Side-chain edits in a minibinder against a Streptomyces STAS domain-containing protein

The starting design is a 70-residue helical minibinder that lays its third and fourth helices against a mostly helical face of a STAS domain-containing protein from Streptomyces. All structures and binding effects here are computational predictions, with no experimental measurements behind them.

Target sequence: MSSGGCGGLLRVDPKTPKALVIAGRVTRPDVPALCAELESLLYDPEGRARDPDVGVDCDVGGVVHVDLILVEAIARLGLVTRRAGRGRLRLRNVPPELRNLLHMVGLADAVNLREQG

Starting design: SDEEELERILKKMSPEAKRRIRRIFRRRARRATRRERQDQLKLIKFAGEVARRRGPDPADVAEEFLLEFD

Folding the sequences together gives this model.
Amino acid sequence: MSSGGCGGLLRVDPKTPKALVIAGRVTRPDVPALCAELESLLYDPEGRARDPDVGVDCDVGGVVHVDLILVEAIARLGLVTRRAGRGRLRLRNVPPELRNLLHMVGLADAVNLREQG
Amino acid sequence: SDEEELERILKKMSPEAKRRIRRIFRRRARRATRRERQDQLKLIKFAGEVARRRGPDPADVAEEFLLEFD
């Protein structure tokens, strides 16, 4: 255990991926808020892109309602990710119903569906 | 056909939006597999649904999705 942080915060690893967690029921007003939350993970307050070597994941395992509003949220988050130069949005813990709906709307290849099956 | 399905999706869009989306779809479709073309059509249709509910020009949404998700 490090005790070097007099009045400071112990830092574990600046390369540890950050996560946007989506849980519960996503409503239409939530979509801009989720995008803003992702932007805060990708950009500093001055609008400069943060270190791209620190990955950002989107954990969707906690959603309780899968519908087209959720799919729109994922599409919008995917655009935010690409505009920040980070390639495809990385989804974790994708429920089967959501995976199917992403295929139905043509987004399955637009996001990274990294499942640990 | 893919062209017939594209025109059905575009039916309610402005003439300028139709031209923009046709240009992008046809250029991408030349190098796409059948599955990829079908996914592009699904995505154009979805973009139209998003735009209708949110009020932006459906061509802008469709163009973003097609150009940014390739």

On helix 3, binder K42, L43 and F46 cover a patch that includes target V71, V105 and L107, and the L43 backbone hydrogen-bonds to that of V105. On helix 4, binder F65 and F69 rest against target A75 and L79. Charges surround this nonpolar center: binder R53 and R54 pair with target E72, while binder E64 and E68 pair with target R83. Some like charges also meet, with binder D39 near target D109 and binder R54 near target R28 and R76.

1. P56E outperforms the start in silico by a wide margin and becomes the working design. The loop proline has no lasting contact with the target, whereas glutamate forms a salt bridge with target R76. That pairing probably contributes, though removing proline may also free the loop.

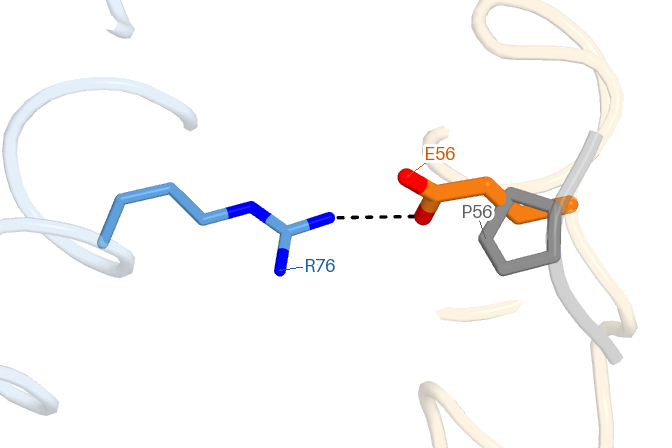
P56E beside target R76, with the old side chain gray, the new one orange and the target's residues blue. In every panel, a dashed line is a polar contact in that particular model; some don't hold up in repeat predictions, and the text doesn't count them.

2. D39N/F69W strongly underperforms the working design in silico. Asparagine replaces a like-charge encounter with a hydrogen bond to target D109, but tryptophan keeps only target L79 from phenylalanine's broad footprint. Binder E68 also loses its bridge to target R83. The larger ring may fit poorly, although neither edit is tested alone.

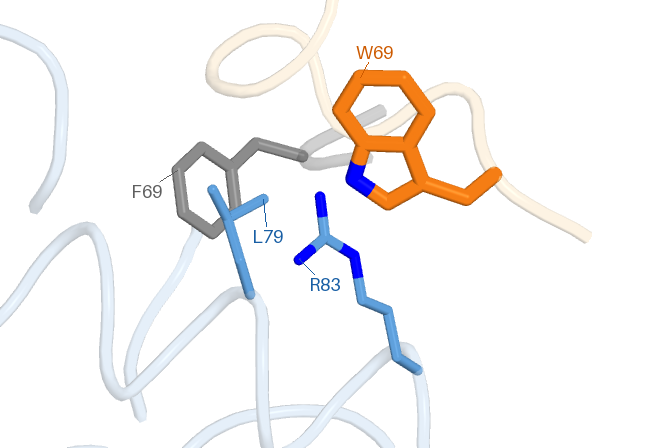
F69W with target L79 and R83, the old binder superimposed on the new pose.

3. With E56D/E68Q, the design underperforms heavily in silico. Aspartate shortens the side chain that reaches target R76, and glutamine removes the charge facing target R83. Both pairings could suffer, but the variant has no reliable modelled placement to confirm this.

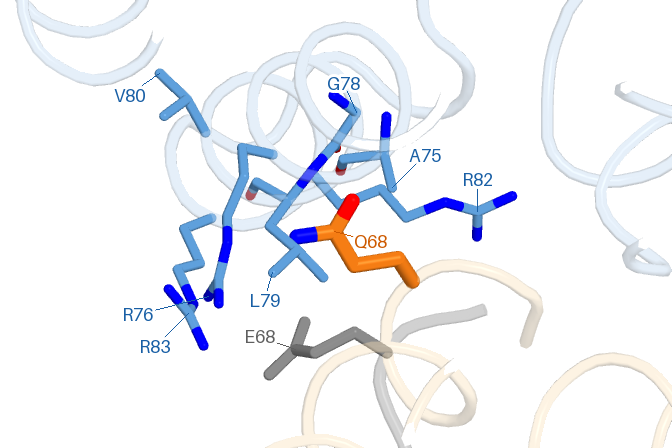
E68Q overlaid on the earlier pose, near target L79, R82 and R83.

4. E68D/F69V underperforms by a large margin in silico. Binder position 68 gives up its bridge to target R83, and position 69 leaves the nonpolar patch around target A75, L79 and L107. Both shorter side chains merely graze target arginines, suggesting that they lack the reach to hold helix 4 in place.

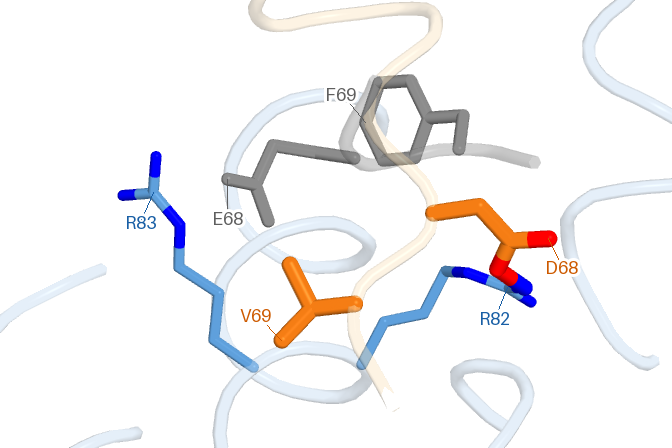
E68D/F69V with target R82 and R83, the old binder superimposed on the new pose.

5. V50D/F69V greatly underperforms in silico. Binder V50 lies against target E72, where an aspartate would plausibly be repelled, and valine at 69 offers less nonpolar surface. The variant's own contacts are too uncertain to separate these effects.

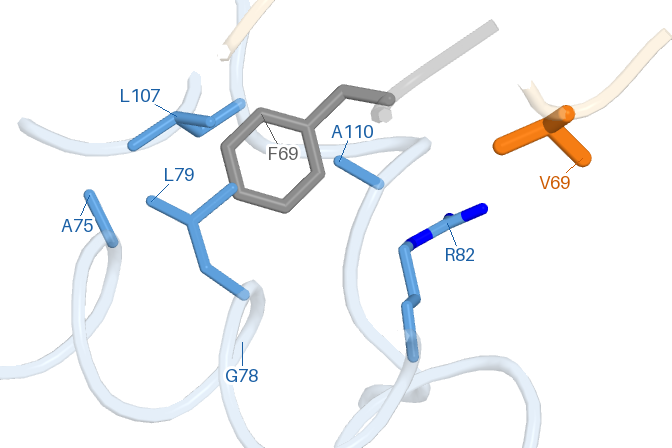
F69V overlaid on the earlier pose, among target A75, L79, L107 and A110.

6. R54K/E64Y leaves the design underperforming severely in silico. Lysine keeps the charge that pairs with target E72, while tyrosine cannot replace glutamate's salt bridges to target R76 and R83. Losing the acid is a plausible cause, but no dependable complex emerges to check it.

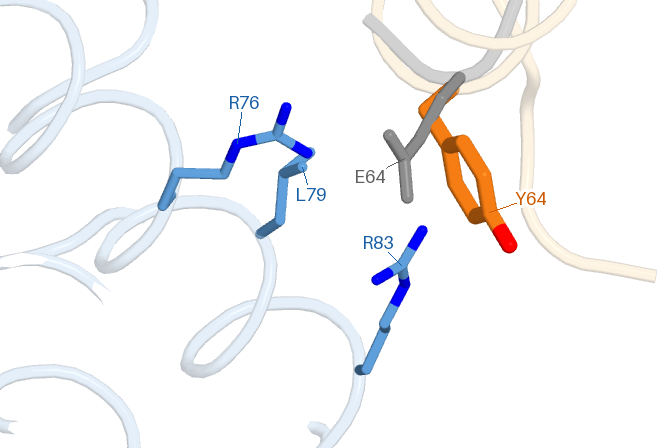
E64Y overlaid on the earlier pose, beside target R76, L79 and R83.

7. In silico, E64I/F69L markedly underperforms the working design. It removes the same acid and swaps the ring lying against target L79 and L107 for a smaller, branched side chain. With the binding geometry unresolved, neither edit can be singled out.

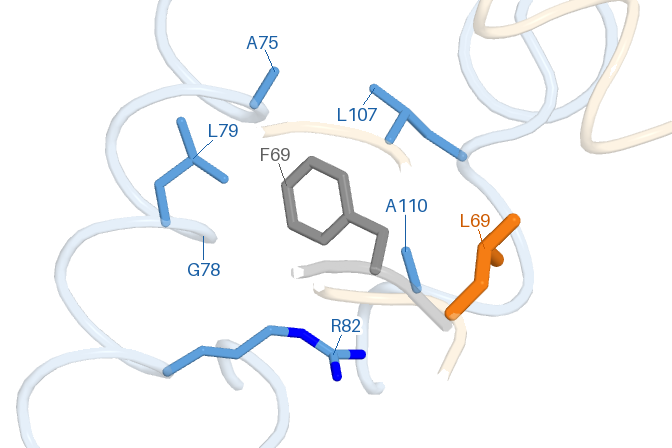
F69L overlaid on the earlier pose, among target A75, L79, L107 and A110.

8. D39E/E56W underperforms sharply in silico. Glutamate keeps a negative charge near target D109, and tryptophan cannot form the loop's salt bridge with target R76. The model cannot place this variant reliably, so poor charge matching is only an inference.

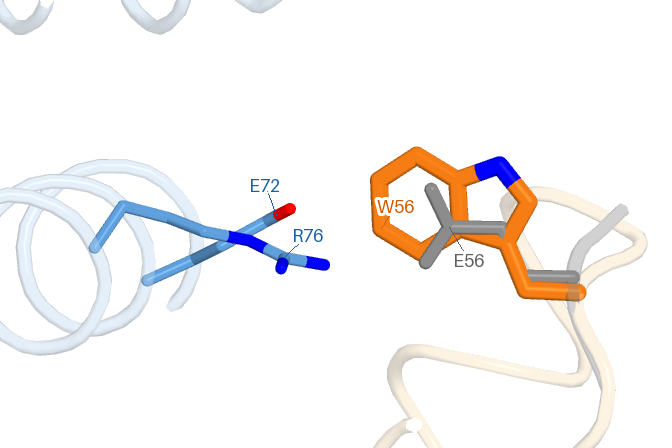
E56W overlaid on the earlier pose, near target E72 and R76.

9. The R54E/F69I variant underperforms by a long way in silico. Reversing the charge at binder position 54 would set an acid against its former partner, target E72, while isoleucine removes the flat ring at 69. Either could matter, and the new contacts are uncertain.

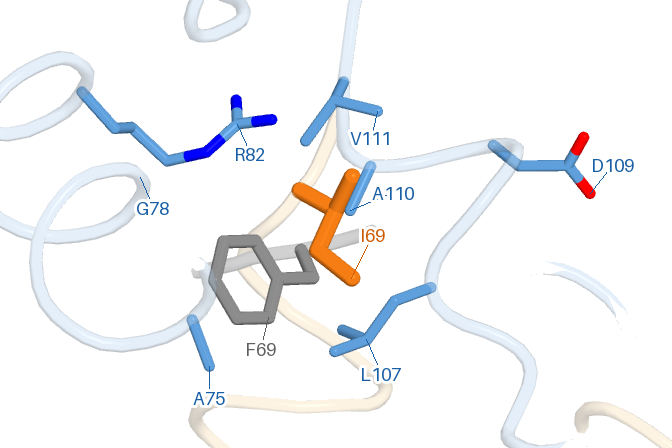
F69I with target A75, G78, R82, L107 and A110.

10. F46Y, on its own, drastically underperforms in silico. The phenylalanine nestles against target V71, E72 and V105, and tyrosine adds just a hydroxyl. No trustworthy arrangement results, which suggests that the site has no room or hydrogen-bond partner for that polar group.

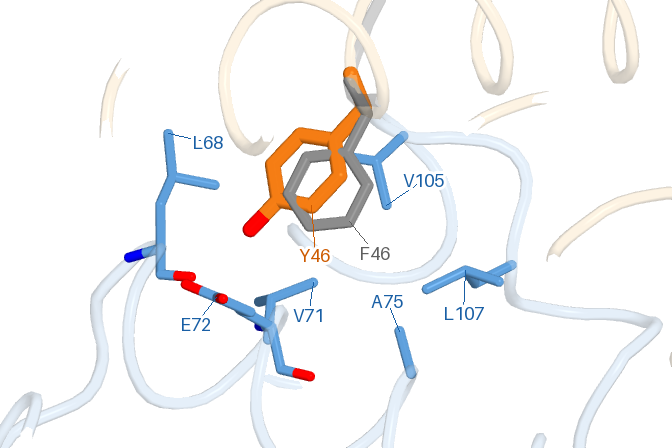
F46Y overlaid on the earlier pose, among target V71, E72, V105 and L107.

11. F46M/E64A underperforms substantially in silico. A flexible chain replaces the ring against target V71 and V105, and alanine removes the acid serving target R76 and R83. Packing and charge pairing may both weaken, though the modelled complex is too doubtful to show it.

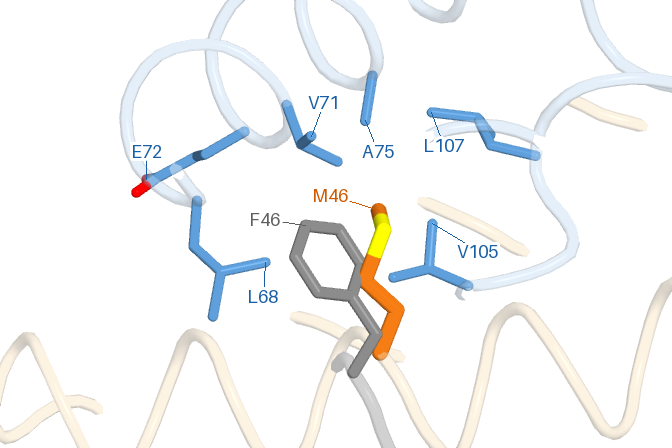
F46M among target V71, E72, V105 and L107.

12. With K42M/E68F, the design greatly underperforms in silico. Binder K42 lies along target V105 and G106, and binder E68 bridges to target R83. Both charges give way to nonpolar groups, but without a credible placement the contacts do not explain the result.

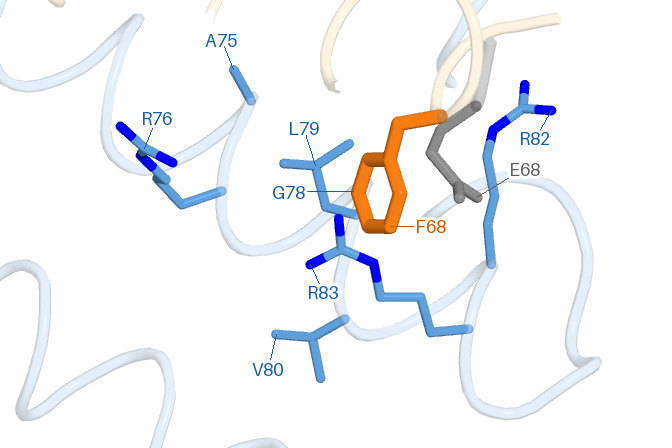
E68F overlaid on the earlier pose, near target A75, L79 and R83.

13. E68D alone strongly underperforms in silico. Aspartate still bridges to target R83 but loses glutamate's packing against target L79 and R83, and binder R53 loses its bridge to target E72. Charge alone seems insufficient here, and reach and packing probably count too.

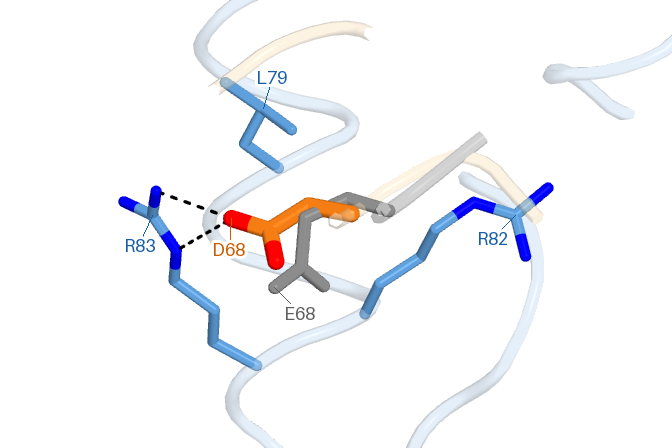
E68D beside target L79, R82 and R83.

14. D39K/E68L outperforms the working design in silico, and both edits are carried forward with P56E. Lysine turns the like-charge encounter with target D109 into a salt bridge. Leucine gives up the bridge to target R83 and settles against target A75, G78 and L79, taking over some surface from binder F69. Binder R54 also gains a hydrogen bond to the backbone of target R28. Both edits suit their surroundings chemically, but their contributions cannot be separated.

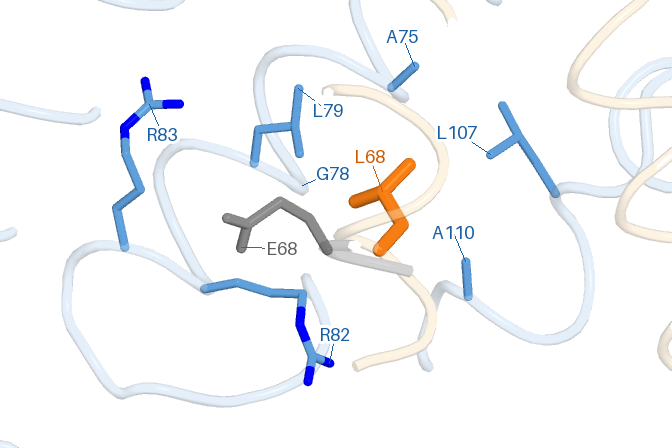
E68L among target A75, G78, L79 and R83.

15. E64L/F65A underperforms the updated working design heavily in silico. Leucine cannot pair with target R76 and R83, and alanine strips away the ring covering target A75, R76 and L79. Helix 4 plausibly loses its footing, although where the variant sits is unclear.

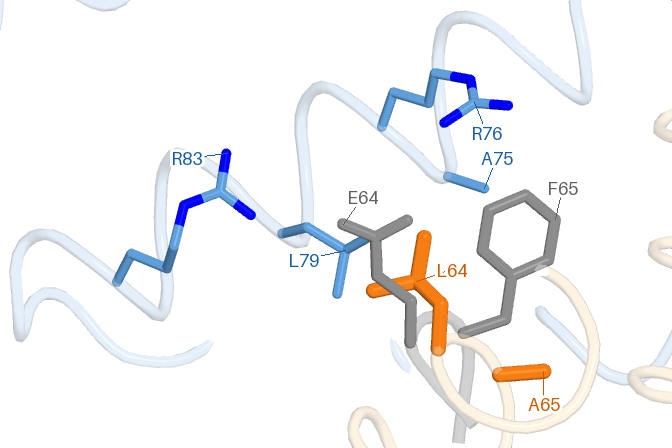
E64L/F65A overlaid on the earlier pose, with target A75, R76, L79 and R83.

16. L43V/F69L outperforms in silico, so both edits join the working design. Valine keeps the backbone hydrogen bond to target V105 and the contact with L107, and adds target G106. Leucine at 69 only brushes target G106 and L107, where phenylalanine had rested on D109 and A110. Binder F46 and L68 now reach target L107, while binder E64 lets go of target R76 and L79. Repacking around L107 may explain the gain. F69L also appears in variant 7, so its effect has to be read alongside the other edits.

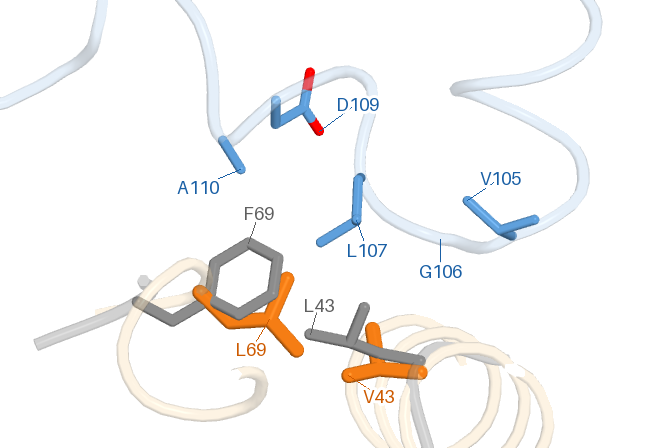
L43V/F69L with target V105, G106, L107, D109 and A110.

17. K12G/R54T roughly matches the working design in silico and is not kept. Binder position 12 makes no persistent target contact either way. Threonine gives up the bridge to target E72 and the hydrogen bond to target R28, but also removes a positive charge near target R28 and R76. These effects may cancel.

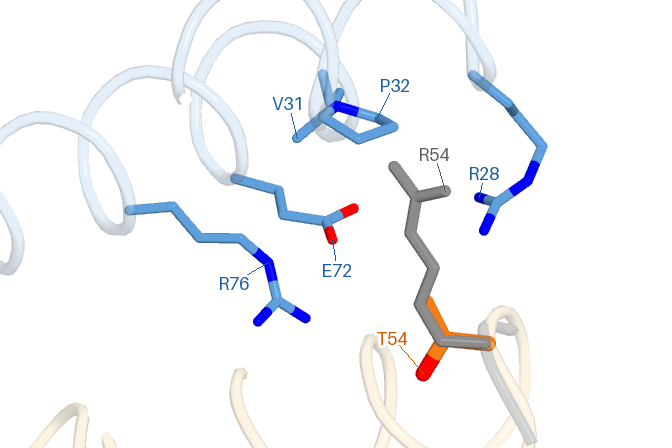
R54T near target R28, E72 and R76.

The best design overall is variant 16, carrying D39K/L43V/P56E/E68L/F69L. It far outperforms the start in silico, and its interface is predicted with confidence.

Final design: SDEEELERILKKMSPEAKRRIRRIFRRRARRATRRERQKQLKVIKFAGEVARRRGEDPADVAEEFLLLLD

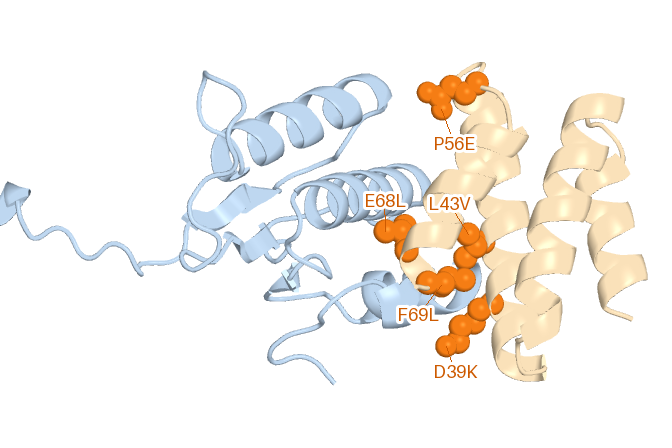
The final complex, with the target pale blue, the binder pale orange and side chains that differ from the start as orange spheres.

The predictions favor a nonpolar center with matched charges around it. Binder F46, V43, F65 and L68 cover the surface formed by target V71, A75, L79, V105 and L107, supported by binder K42 and V50 and the backbone hydrogen bond at position 43. At the rim, the favored pairs are binder K39 with target D109, binder R53 with target E72, binder E56 with target R76, and binder E64 with target R83. Of the retained edits, only P56E is shown to help by itself. Binder position 54 appears to tolerate threonine, and position 69 can do without its ring when V43 and L68 are present.

The predictions most directly disfavor a hydroxyl on binder F46 and a short aspartate at binder position 68. Paired edits also argue, less firmly, against removing the acid at 64, replacing the glutamate at 56, trimming F65, or placing acids opposite target E72 and D109.